# An antibody Fv against a Bacteroidota response regulator

The target was a response regulator from Bacteroidota, and the sequence used may represent just one domain of the protein.

Target sequence: MQKHILIIDDNKDLLTMLTAMLKTRGYQVSVSETAEAILDRVKEVKPDLIMMDMLLSGADGRDVCRLIKGDEAIAAIPLLMLSAYPQAVDDCLAAGADGFVEKPFDMKVLLSKLSSLHG

The site lay mainly across the helix running from P86 to A94, the strand containing G99 and F100, and the C-terminal helix from K108 to L117. At its edges were R25 and the stretch from K69 to P78.

The binder was an antibody Fv, with a heavy and a light variable domain.

Starting sequences: VH: EVKLLESGGGLVKPGGSLKLSCTASGIPLRNFIMSWVRQIPEKRLEWVASIKPDGETHYPDSVAGRFTISRDNVRNILYLQMSSLRSEDTALYYCARNPTLYYWGQGTLVTVSS VL: DIVMTQAAFSNPVTLGTSASISCRSTKSHLDEDDEPILYWYLQKPGQSPQLLIYQNSLRLSGVPNRFSSSGSGTDFTLRISRVEAEDVGVYYCAQKLRGPATFGGGTKLEIK

In silico complex, binder last:
């Protein structure tokens, strides 16, 4: 079954690269450049997994994670946090993230983490 | 604050059954993959059951067919039903949040002995 | 499947010196294309395990920077510089690829 990933990151080049790589690996991919109305976006997309940058324009991804995990309709969707700040791993996990990946990342490590979250 | 508290351990004879409970606060169990992990004192940790938010369960061969993980989403309690118990099932049983096993309970001791 | 191997005991160390704890994984040919994601746990005497190192290298909050993890492929090492008395316990490596984590047998750190 093809898994659907929603990527939330304001870095357009990263979104383009990740989308291409993940589609090559058999994923369906949707993207959002902002956290605006993200709860509605998640409900519309109904992804199997969310990848979200911790630092978003206008929003802290840890707070967005808490909102997603507090919404009964979507809280169960696995959420992987991405961050250039490795010391934030504990804060991200405490916010309810199901995993964490440091940027820049090794693609094999990222793919293994995704498989771990949905498998 | 997240707390996981296991209970229901005790002494049981080989071939017997026991049901463990893990009461969770500060974390809605329905949102996360939850696991039972056991430990023979001063020996290795062994994963023995997991349950995904969608209800899908997984077990290693060592306990498959004998152990059943379940949860009550309303009461926020995780369960492990153990049957056909053997002496090698004697261990301290923890509940924990997967995938990282970030939160652990204190453990409840199961002793299988004549 | 993947087996995680650790020596049961480290060499006893003098307070203030360094310790190294090794973990080795096997790779199944069925899983050859995937890399294990490695975790380190510390179980202090009388306590439940606690996550120490996330995903090969990332320390959790409250974990001193004298703890570091290195390695790749099948060989991984947790290094503790300037060992303190509070570091006593059993260190477990664990990996997760698909399904639940697989643990090493644990390595007991002892102080001379």
């Amino acid at each position: 079954m093809q898994k659907h990933i929603l990527i939330i990151d304001d870095n357009k080049d990263l979104l383009t690269m990740l989308t291409a790589m993940l589609k090559t690996r058999g994923y369906q991919v949707s993207v959002s450049e902002t956290a605006e109305a993200i709860l509605d976006r998640v409900k519309e997309v109904k992804p199997d997994l969310i990848m979200m940058d911790m630092l978003l324009s206008g929003a802290d991804g840890r707070d967005v994670c808490r909102l997603i995990k507090g919404d009964e309709a979507i809280a169960a969707i696995p959420l992987l946090m991405l961050s250039a700040y490795p010391q934030a791993v504990d804060d991200c996990l405490a916010a309810g993230a199901d995993g964490f990946v440091e940027k820049p990342f090794d693609m094999k490590v990222l793919l293994s983490k995704l498989s771990s979250l949905h498998g | 604050e997240v707390k996981l508290l296991e209970s229901g351990g005790g002494l049981v004879k080989p071939g017997g059954s026991l049901k463990l409970s893990c009461t969770a606060s500060g974390i809605p169990l329905r949102n996360f993959i939850m696991s039972w992990v056991r430990q023979i004192p001063e020996k290795r940790l062994e994963w023995v059951a997991s349950i995904k938010p969608d209800g899908e369960t997984h077990y290693p061969d060592s306990v498959a067919g004998r152990f059943t993980i379940s949860r009550d989403n309303v009461r926020n309690i995780l369960y492990l039903q153990m049957s056909s118990l053997r002496s090698e099932d004697t261990a301290l049983y923890y509940c924990a949040r997967n995938p990282t096993l970030y939160y652990w309970g204190q453990g409840t001791l199961v002793t299988v002995s004549s | 499947d993947i087996v995680m191997t650790q020596a049961a005991f480290s060499n006893p160390v003098t307070l203030g010196t360094s310790a190294s704890i090794s973990c080795r994984s096997t790779k199944s040919h069925l899983d050859e294309d995937d890399e294990p994601i490695l975790y380190w746990y510390l179980q202090k005497p009388g306590q439940s395990p606690q996550l120490l190192i996330y995903q090969n290298s990332l320390r959790l909050s409250g974990v001193p920077n004298r703890f570091s993890s290195s390695g790749s492929g099948t060989d991984f090492t947790l290094r503790i510089s300037r060992v303190e008395a509070e570091d006593v316990g059993v260190y477990y490596c664990a990996q997760k690829l698909r399904g639940p984590a697989t643990f090493g047998g644990g390595t007991k750190l002892e102080i001379k």

Binder residues carry H: for the heavy chain or L: for the light chain, and residues without a prefix belong to the target. Numbering is sequential along each chain and follows no antibody scheme. All the structures and binding outcomes here were computed estimates, and none was measured.

Each mutant was made from the best design so far, the incumbent, and compared with it. The starting design could not be placed on the target with confidence, so at first there were no reliable contacts to reason from.

## CDR-L2 and the aromatic side chains of the heavy chain

We began with L:L58→V, in CDR-L2, where the leucine had no established partner. The mutant ranked lower and was dropped. Its placement was still uncertain. Valine is shorter than leucine and branches closer to the backbone, but no contact showed whether that mattered.

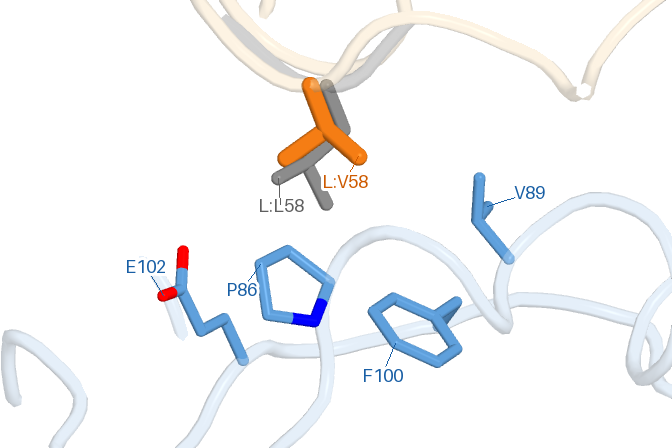
L:L58→V is shown near P86, V89, F100 and E102, with the old side chain gray, the new one orange and the target's residues blue, as in all the close-ups. The close-ups each come from a single predicted structure, whose polar contacts are dashed; a bond that most other predictions lack is treated as absent in the text.

The next mutant combined H:F32→H in CDR-H1, L:I37→Y in CDR-L1 and L:Q55→V in CDR-L2. None of the old residues had a contact we could trust. Together the mutations ranked worse, and the complex remained unsettled. There was no way to divide the blame among them.

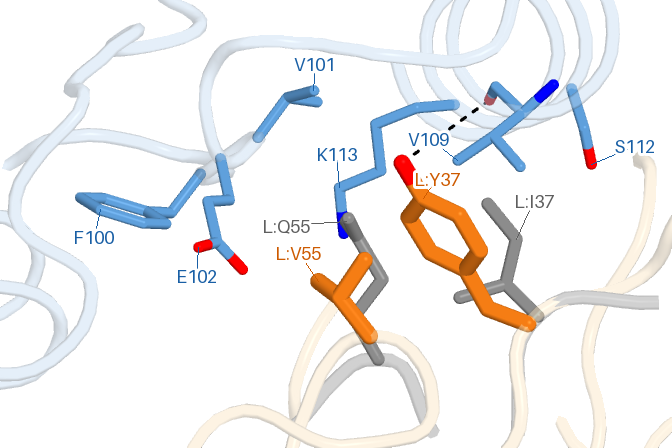
L:I37→Y and L:Q55→V are shown with F100, V101, E102, V109, S112 and K113.

In CDR-H3, H:Y102→H exchanged a tyrosine, also without a known partner, for a smaller and more polar ring. Computed binding went down. No dependable binding mode emerged to explain why.

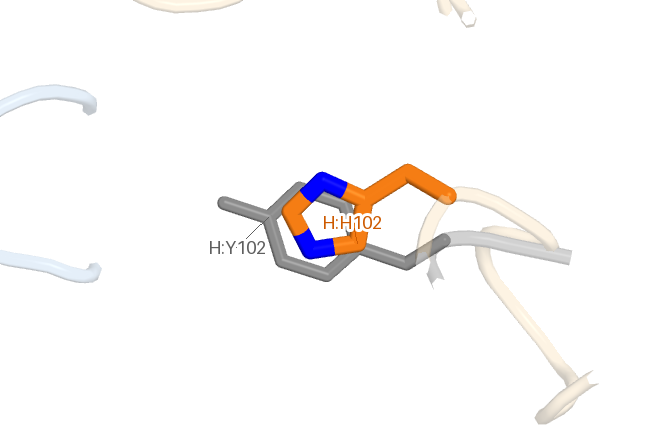
H:Y102→H is shown with the designs superimposed and no target residue near enough to draw.

Then came H:F32→H alone, with the phenylalanine's surroundings still undefined. It was predicted to be damaging. The Fv again had no clear position, although we now knew that this mutation carried a cost of its own.

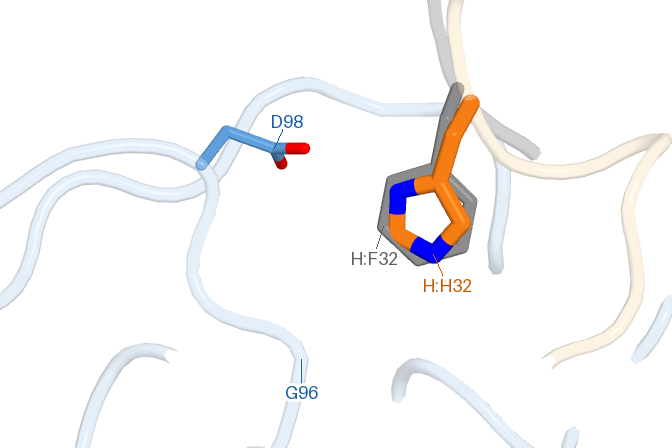
H:F32→H is shown beside G96 and D98.

H:Y102→V returned to the unplaced tyrosine and substituted a small aliphatic side chain. This ranked below the starting design, which remained the incumbent. No reliable contacts appeared, but the results with histidine and valine hinted that tyrosine's size or hydroxyl was useful.

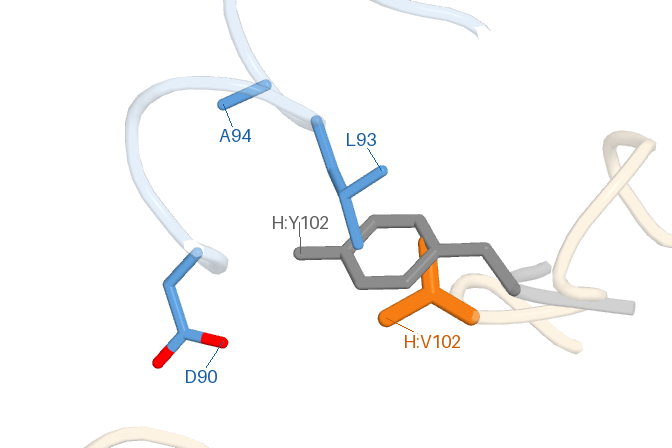
H:Y102→V is shown with D90, L93 and A94.

## CDR-L1, the heavy-chain loops and the C-terminal helix

L:D34→E lengthened an acidic side chain in CDR-L1 by one methylene. The aspartate had no assignable contact. The mutant ranked higher and became the incumbent.

The Fv now had a credible position on the target, with L:E34 just brushing K108 and S112. The extra reach may have let the carboxylate sit more comfortably beside this lysine-bearing helix. Such light contact, though, did not fully explain the gain.

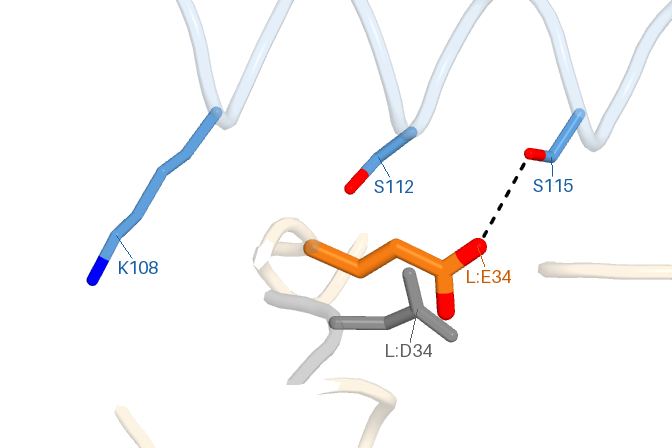
L:D34→E is shown with K108, S112 and S115.

On this background we revisited H:F32→H, and this time we could see the phenylalanine resting against G96. The mutant ranked worse, and confidence in the placement was lost. Glycine leaves the backbone exposed for a flat ring to lie on, and the smaller, more polar histidine probably covered it less well.

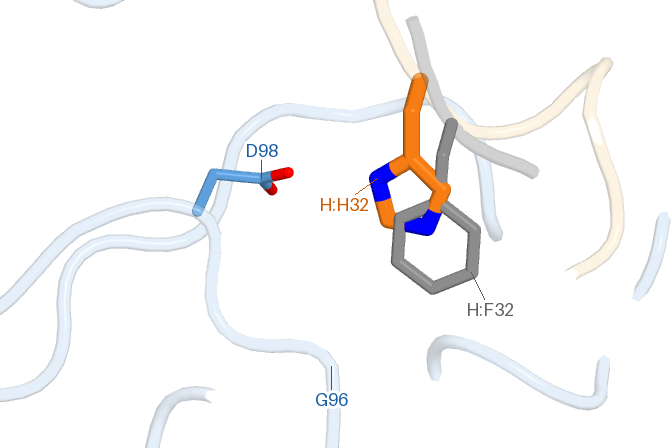
H:F32→H is shown next to G96 and D98.

L:E32→T removed a negative charge from CDR-L1, at a glutamate that only grazed K108. Computed binding fell sharply, and the Fv no longer had a well-defined position. The size of that fall was hard to explain from so slight a contact. Charge attraction acts at a distance, so the glutamate may have helped orient the loop toward the basic helix, or it may have supported the loop's shape.

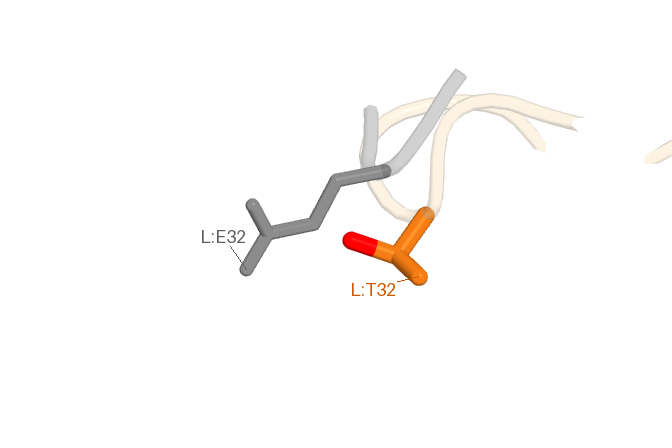
L:E32→T is shown with no target residue close enough to be drawn.

The following mutant brought together H:P99→R, L:E35→V and L:I37→L. In CDR-H3, the proline lay against D98. In CDR-L1, the glutamate leaned on K108 and V109 while its backbone hydrogen-bonded to S112, and the isoleucine touched S112. The combination was predicted to be advantageous, and all three mutations were carried forward.

H:R99 reached L117, lying against it and hydrogen-bonding to its backbone. L:V35 preserved the glutamate's contacts, while L:L37 met K113 as well as S112. Elsewhere, H:T100 settled against L93 and D98, H:Y102 lost its packing against D90, and L:K96 lost a hydrogen bond to S116.

Arginine offered reach and hydrogen-bond donors that proline lacks. Valine plausibly suited V109 and the hydrocarbon stem of K108. Because the mutations arrived together, however, none could be credited individually.

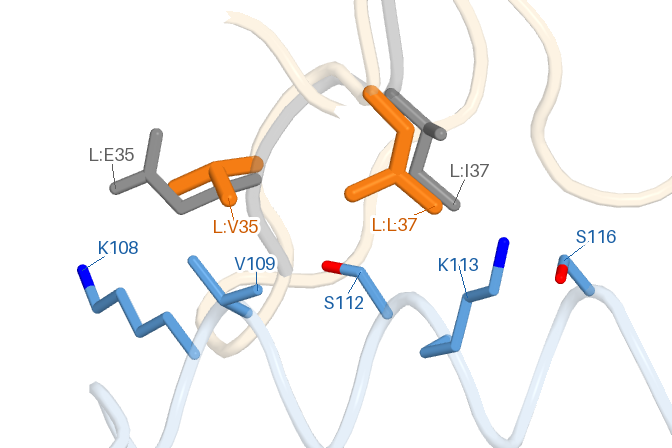
L:E35→V and L:I37→L are shown with K108, V109, S112, K113 and S116.

## CDR-H1, CDR-H3 and the central surface

H:F32→H came up again, now with the phenylalanine nestled against both K69 and G96. It ranked lower than the incumbent. The complex stayed well defined, but the histidine only skimmed K69, and H:R97 lost its hydrogen bond to the backbone of A97.

There were gains too, with H:Y102 against D90 and A94 and L:Y54 against G99, but they evidently did not compensate. Histidine had fared worse on each background, which suggested that this position needed the larger, more hydrophobic ring.

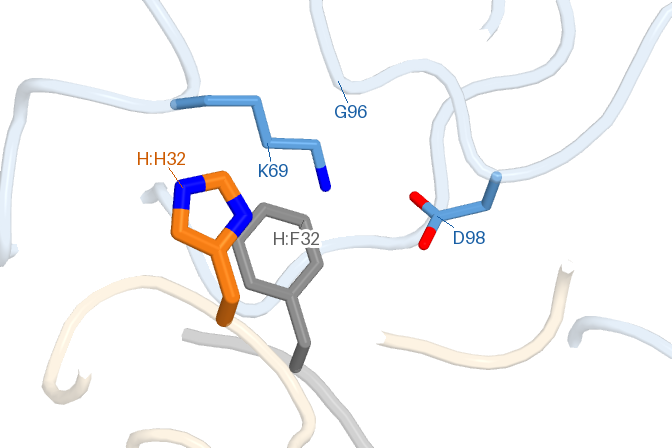
H:F32→H is shown with K69, G96 and D98.

Next were H:R97→Q, H:Y102→K and L:Y54→F. The arginine hydrogen-bonded to the backbone of A97. The heavy-chain tyrosine hydrogen-bonded to D90 and lay against L93. L:Y54, a framework residue, covered V89, L93 and F100 and made hydrogen bonds to K113 and the F100 backbone.

This mutant ranked far worse and could not be placed reliably. Phenylalanine kept the ring of L:Y54 but lacked its hydroxyl, lysine had no ring to offer L93, and glutamine shortened and neutralized H:R97. Any or all of these changes could have been responsible.

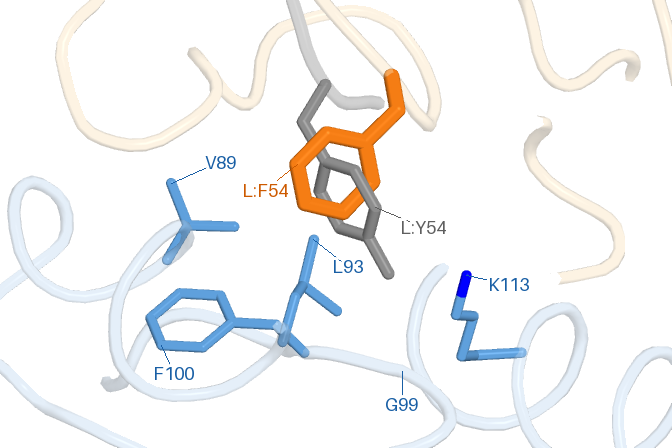
L:Y54→F is shown on superimposed designs with V89, L93, G99, F100 and K113.

H:N98→G removed a CDR-H3 side chain that had no lasting contact with the target. Computed binding went up, and this mutant took over as the incumbent.

The glycine made no lasting contact either, but the interface shifted around it. H:Y102 gained packing against D90 and A94, and L:S61 gained a hydrogen bond to D90. H:R97 let go of the A97 backbone, and H:T100 left L93 and D98. Glycine allows backbone angles that other residues find difficult, so it may have let the loop settle differently. Some of these shifts had also appeared with H:F32→H, so they were no guarantee of a gain by themselves.

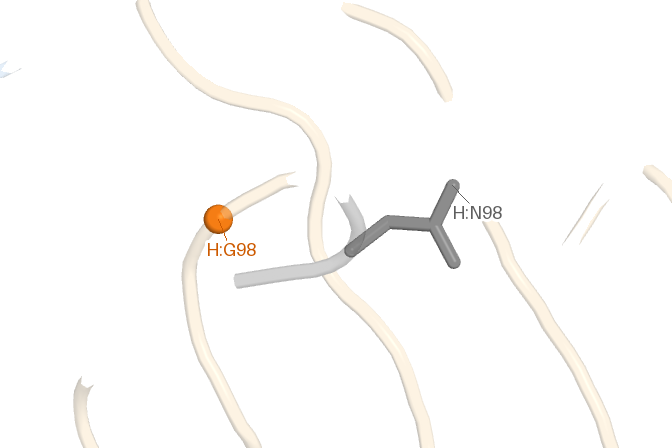
H:N98→G is shown with the designs overlaid and no target residue within drawing distance.

H:N31→D and H:R99→Y were then made together. The asparagine, in CDR-H1, hydrogen-bonded to the K69 backbone and touched A75. The arginine lay along D98 and L117 and hydrogen-bonded to the L117 backbone. The pair was predicted to be severely damaging, and no trustworthy complex remained.

Aspartate cannot donate a side-chain hydrogen bond as asparagine can, and tyrosine removed a positive charge beside D98. Both made the binder more negative near a region containing E72 and D98. That was a plausible cause, though the two effects were not separated.

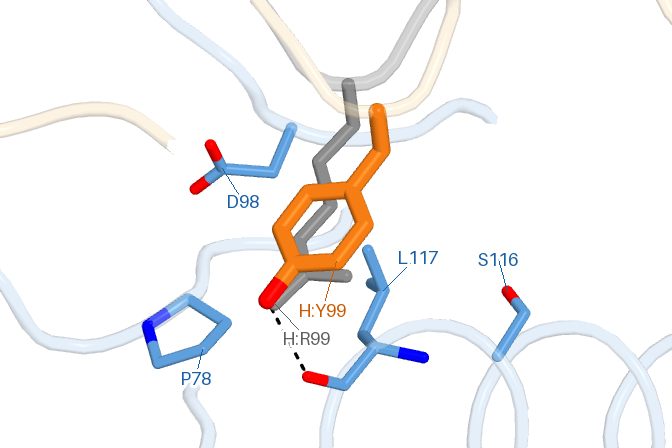
H:R99→Y is shown with P78, D98, S116 and L117.

H:Y103→W enlarged a CDR-H3 ring that made only glancing contact with A94. It ranked worse. Yet the tryptophan sat more fully against A94, and new hydrogen bonds ran from H:R97 to the L93 backbone and from L:Q55 to the F100 backbone. The contacts did not explain the result, although the bulkier ring might have strained its surroundings.

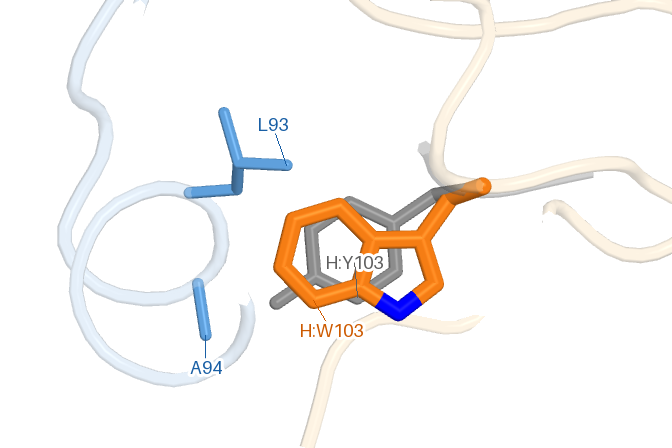
H:Y103→W is shown beside L93 and A94.

## The light-chain loops and the helix bearing D90

L:R59→K in CDR-L2 was paired with L:L97→D in CDR-L3. The arginine just reached V89, while the leucine rested on S112 and hydrogen-bonded to S116 through its backbone. This mutant ranked higher, and both mutations passed into the new incumbent.

L:K59 stayed in faint contact with V89, L:D97 had no persistent partner, and H:R99 lost its hydrogen bond to the L117 backbone. The gain thus came with contacts lost, and its cause was unclear. An additional acid may have suited the basic C-terminal helix, but neither mutation was tested alone.

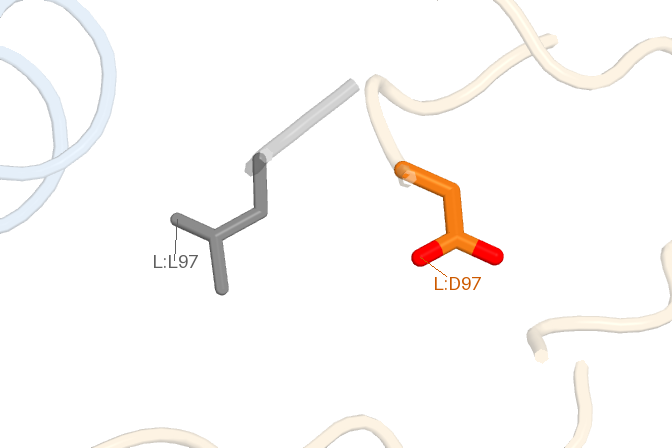
L:L97→D is shown with the designs superimposed and no target residue near enough to appear.

H:Y102→I replaced a tyrosine that by now lay across D90, L93 and A94 and hydrogen-bonded to both the side chain and the backbone of D90. Computed binding dropped steeply. Isoleucine kept only the contact with L93, and H:F32 came away from K69. Hydrophobic bulk alone was apparently insufficient here. As the earlier valine and histidine had hinted, the position seemed to need tyrosine's combination of a broad ring and a far-reaching polar tip.

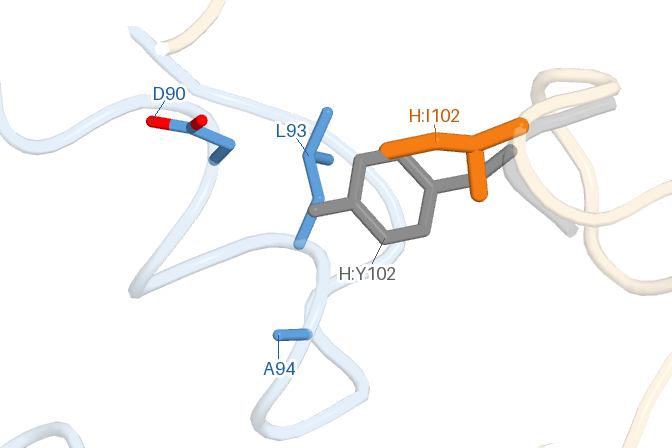
H:Y102→I is shown with D90, L93 and A94.

Another mutant combined H:Y102→R, L:Y39→H and L:K59→Y. H:Y102 had the same hold on D90, L93 and A94, L:Y39 in CDR-L1 hydrogen-bonded to K113, and L:K59 grazed V89. It ranked much lower than the incumbent.

H:R102 formed a salt bridge with D90 but gave up the tyrosine's packing. L:H39 no longer held K113, and L:Y59 still only brushed V89. New packing of H:N31 against K69 and H:F32 against G96 did not rescue the design. The salt bridge probably could not repay what the two original tyrosines had supplied, although their shares of the loss were unknown.

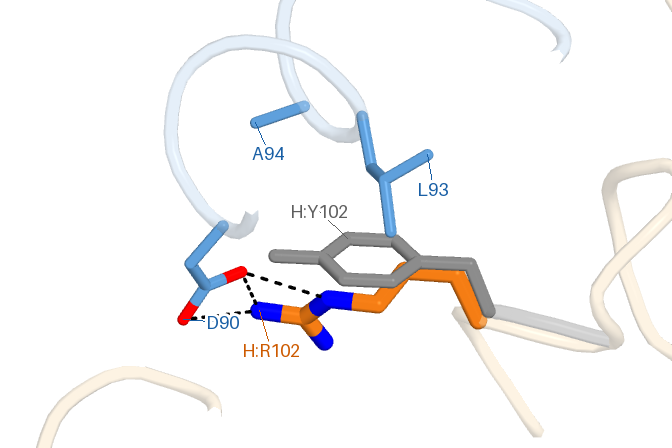
H:Y102→R is shown with D90, L93 and A94.

## The whole interface

The best design overall was the incumbent established by L:R59→K and L:L97→D. It also carried L:D34→E, L:E35→V, L:I37→L, H:N98→G and H:P99→R. It ranked far higher than the starting design, and its interface was predicted with confidence.

Final sequences: VH: EVKLLESGGGLVKPGGSLKLSCTASGIPLRNFIMSWVRQIPEKRLEWVASIKPDGETHYPDSVAGRFTISRDNVRNILYLQMSSLRSEDTALYYCARGRTLYYWGQGTLVTVSS VL: DIVMTQAAFSNPVTLGTSASISCRSTKSHLDEDEVPLLYWYLQKPGQSPQLLIYQNSLKLSGVPNRFSSSGSGTDFTLRISRVEAEDVGVYYCAQKDRGPATFGGGTKLEIK

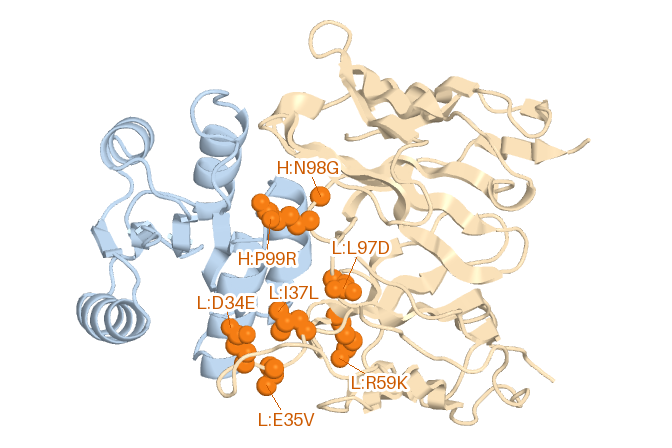
The final complex is shown with the target pale blue, the binder pale orange and the side chains that differ from the start as orange spheres.

So what did this target want from a binder? At the center, the predictions favored tyrosines that could both pack and hydrogen-bond. H:Y102 served D90, L93 and A94, and it had the strongest support from single mutations. L:Y54 spanned V89, L93, G99 and F100 and bonded to the F100 backbone and K113. Around them, L:L58 covered P86 and F100, while L:L60 and the polar L:S61 met D90.

Along the C-terminal helix, the models favored a mix of acidic and aliphatic side chains. Glutamate was preferred at L:32 and L:34, with L:E34 hydrogen-bonding to S115, and the neighboring L:D33 paired with R25. L:V35 and L:L37 lay against the helix, while L:Y39 and L:Q55 offered hydrogen bonds to K113.

On the heavy-chain side, the favored design met acids with arginines, pairing H:R30 with E72 and H:R99 with D98. It kept a neutral amide at H:N31 and a hydrophobic ring at H:F32 for K69, set H:P53 against A76, and had glycine at H:98. Several of these roles rested on modelled contacts or grouped mutations alone.

The predictions argued against replacing H:Y102, putting histidine at H:32, trading L:E32 for threonine, shortening L:L58 to valine or enlarging H:Y103 to tryptophan. More tentatively, they discouraged removing the hydroxyls of L:Y39 and L:Y54, or making the heavy chain more negative near E72 and D98.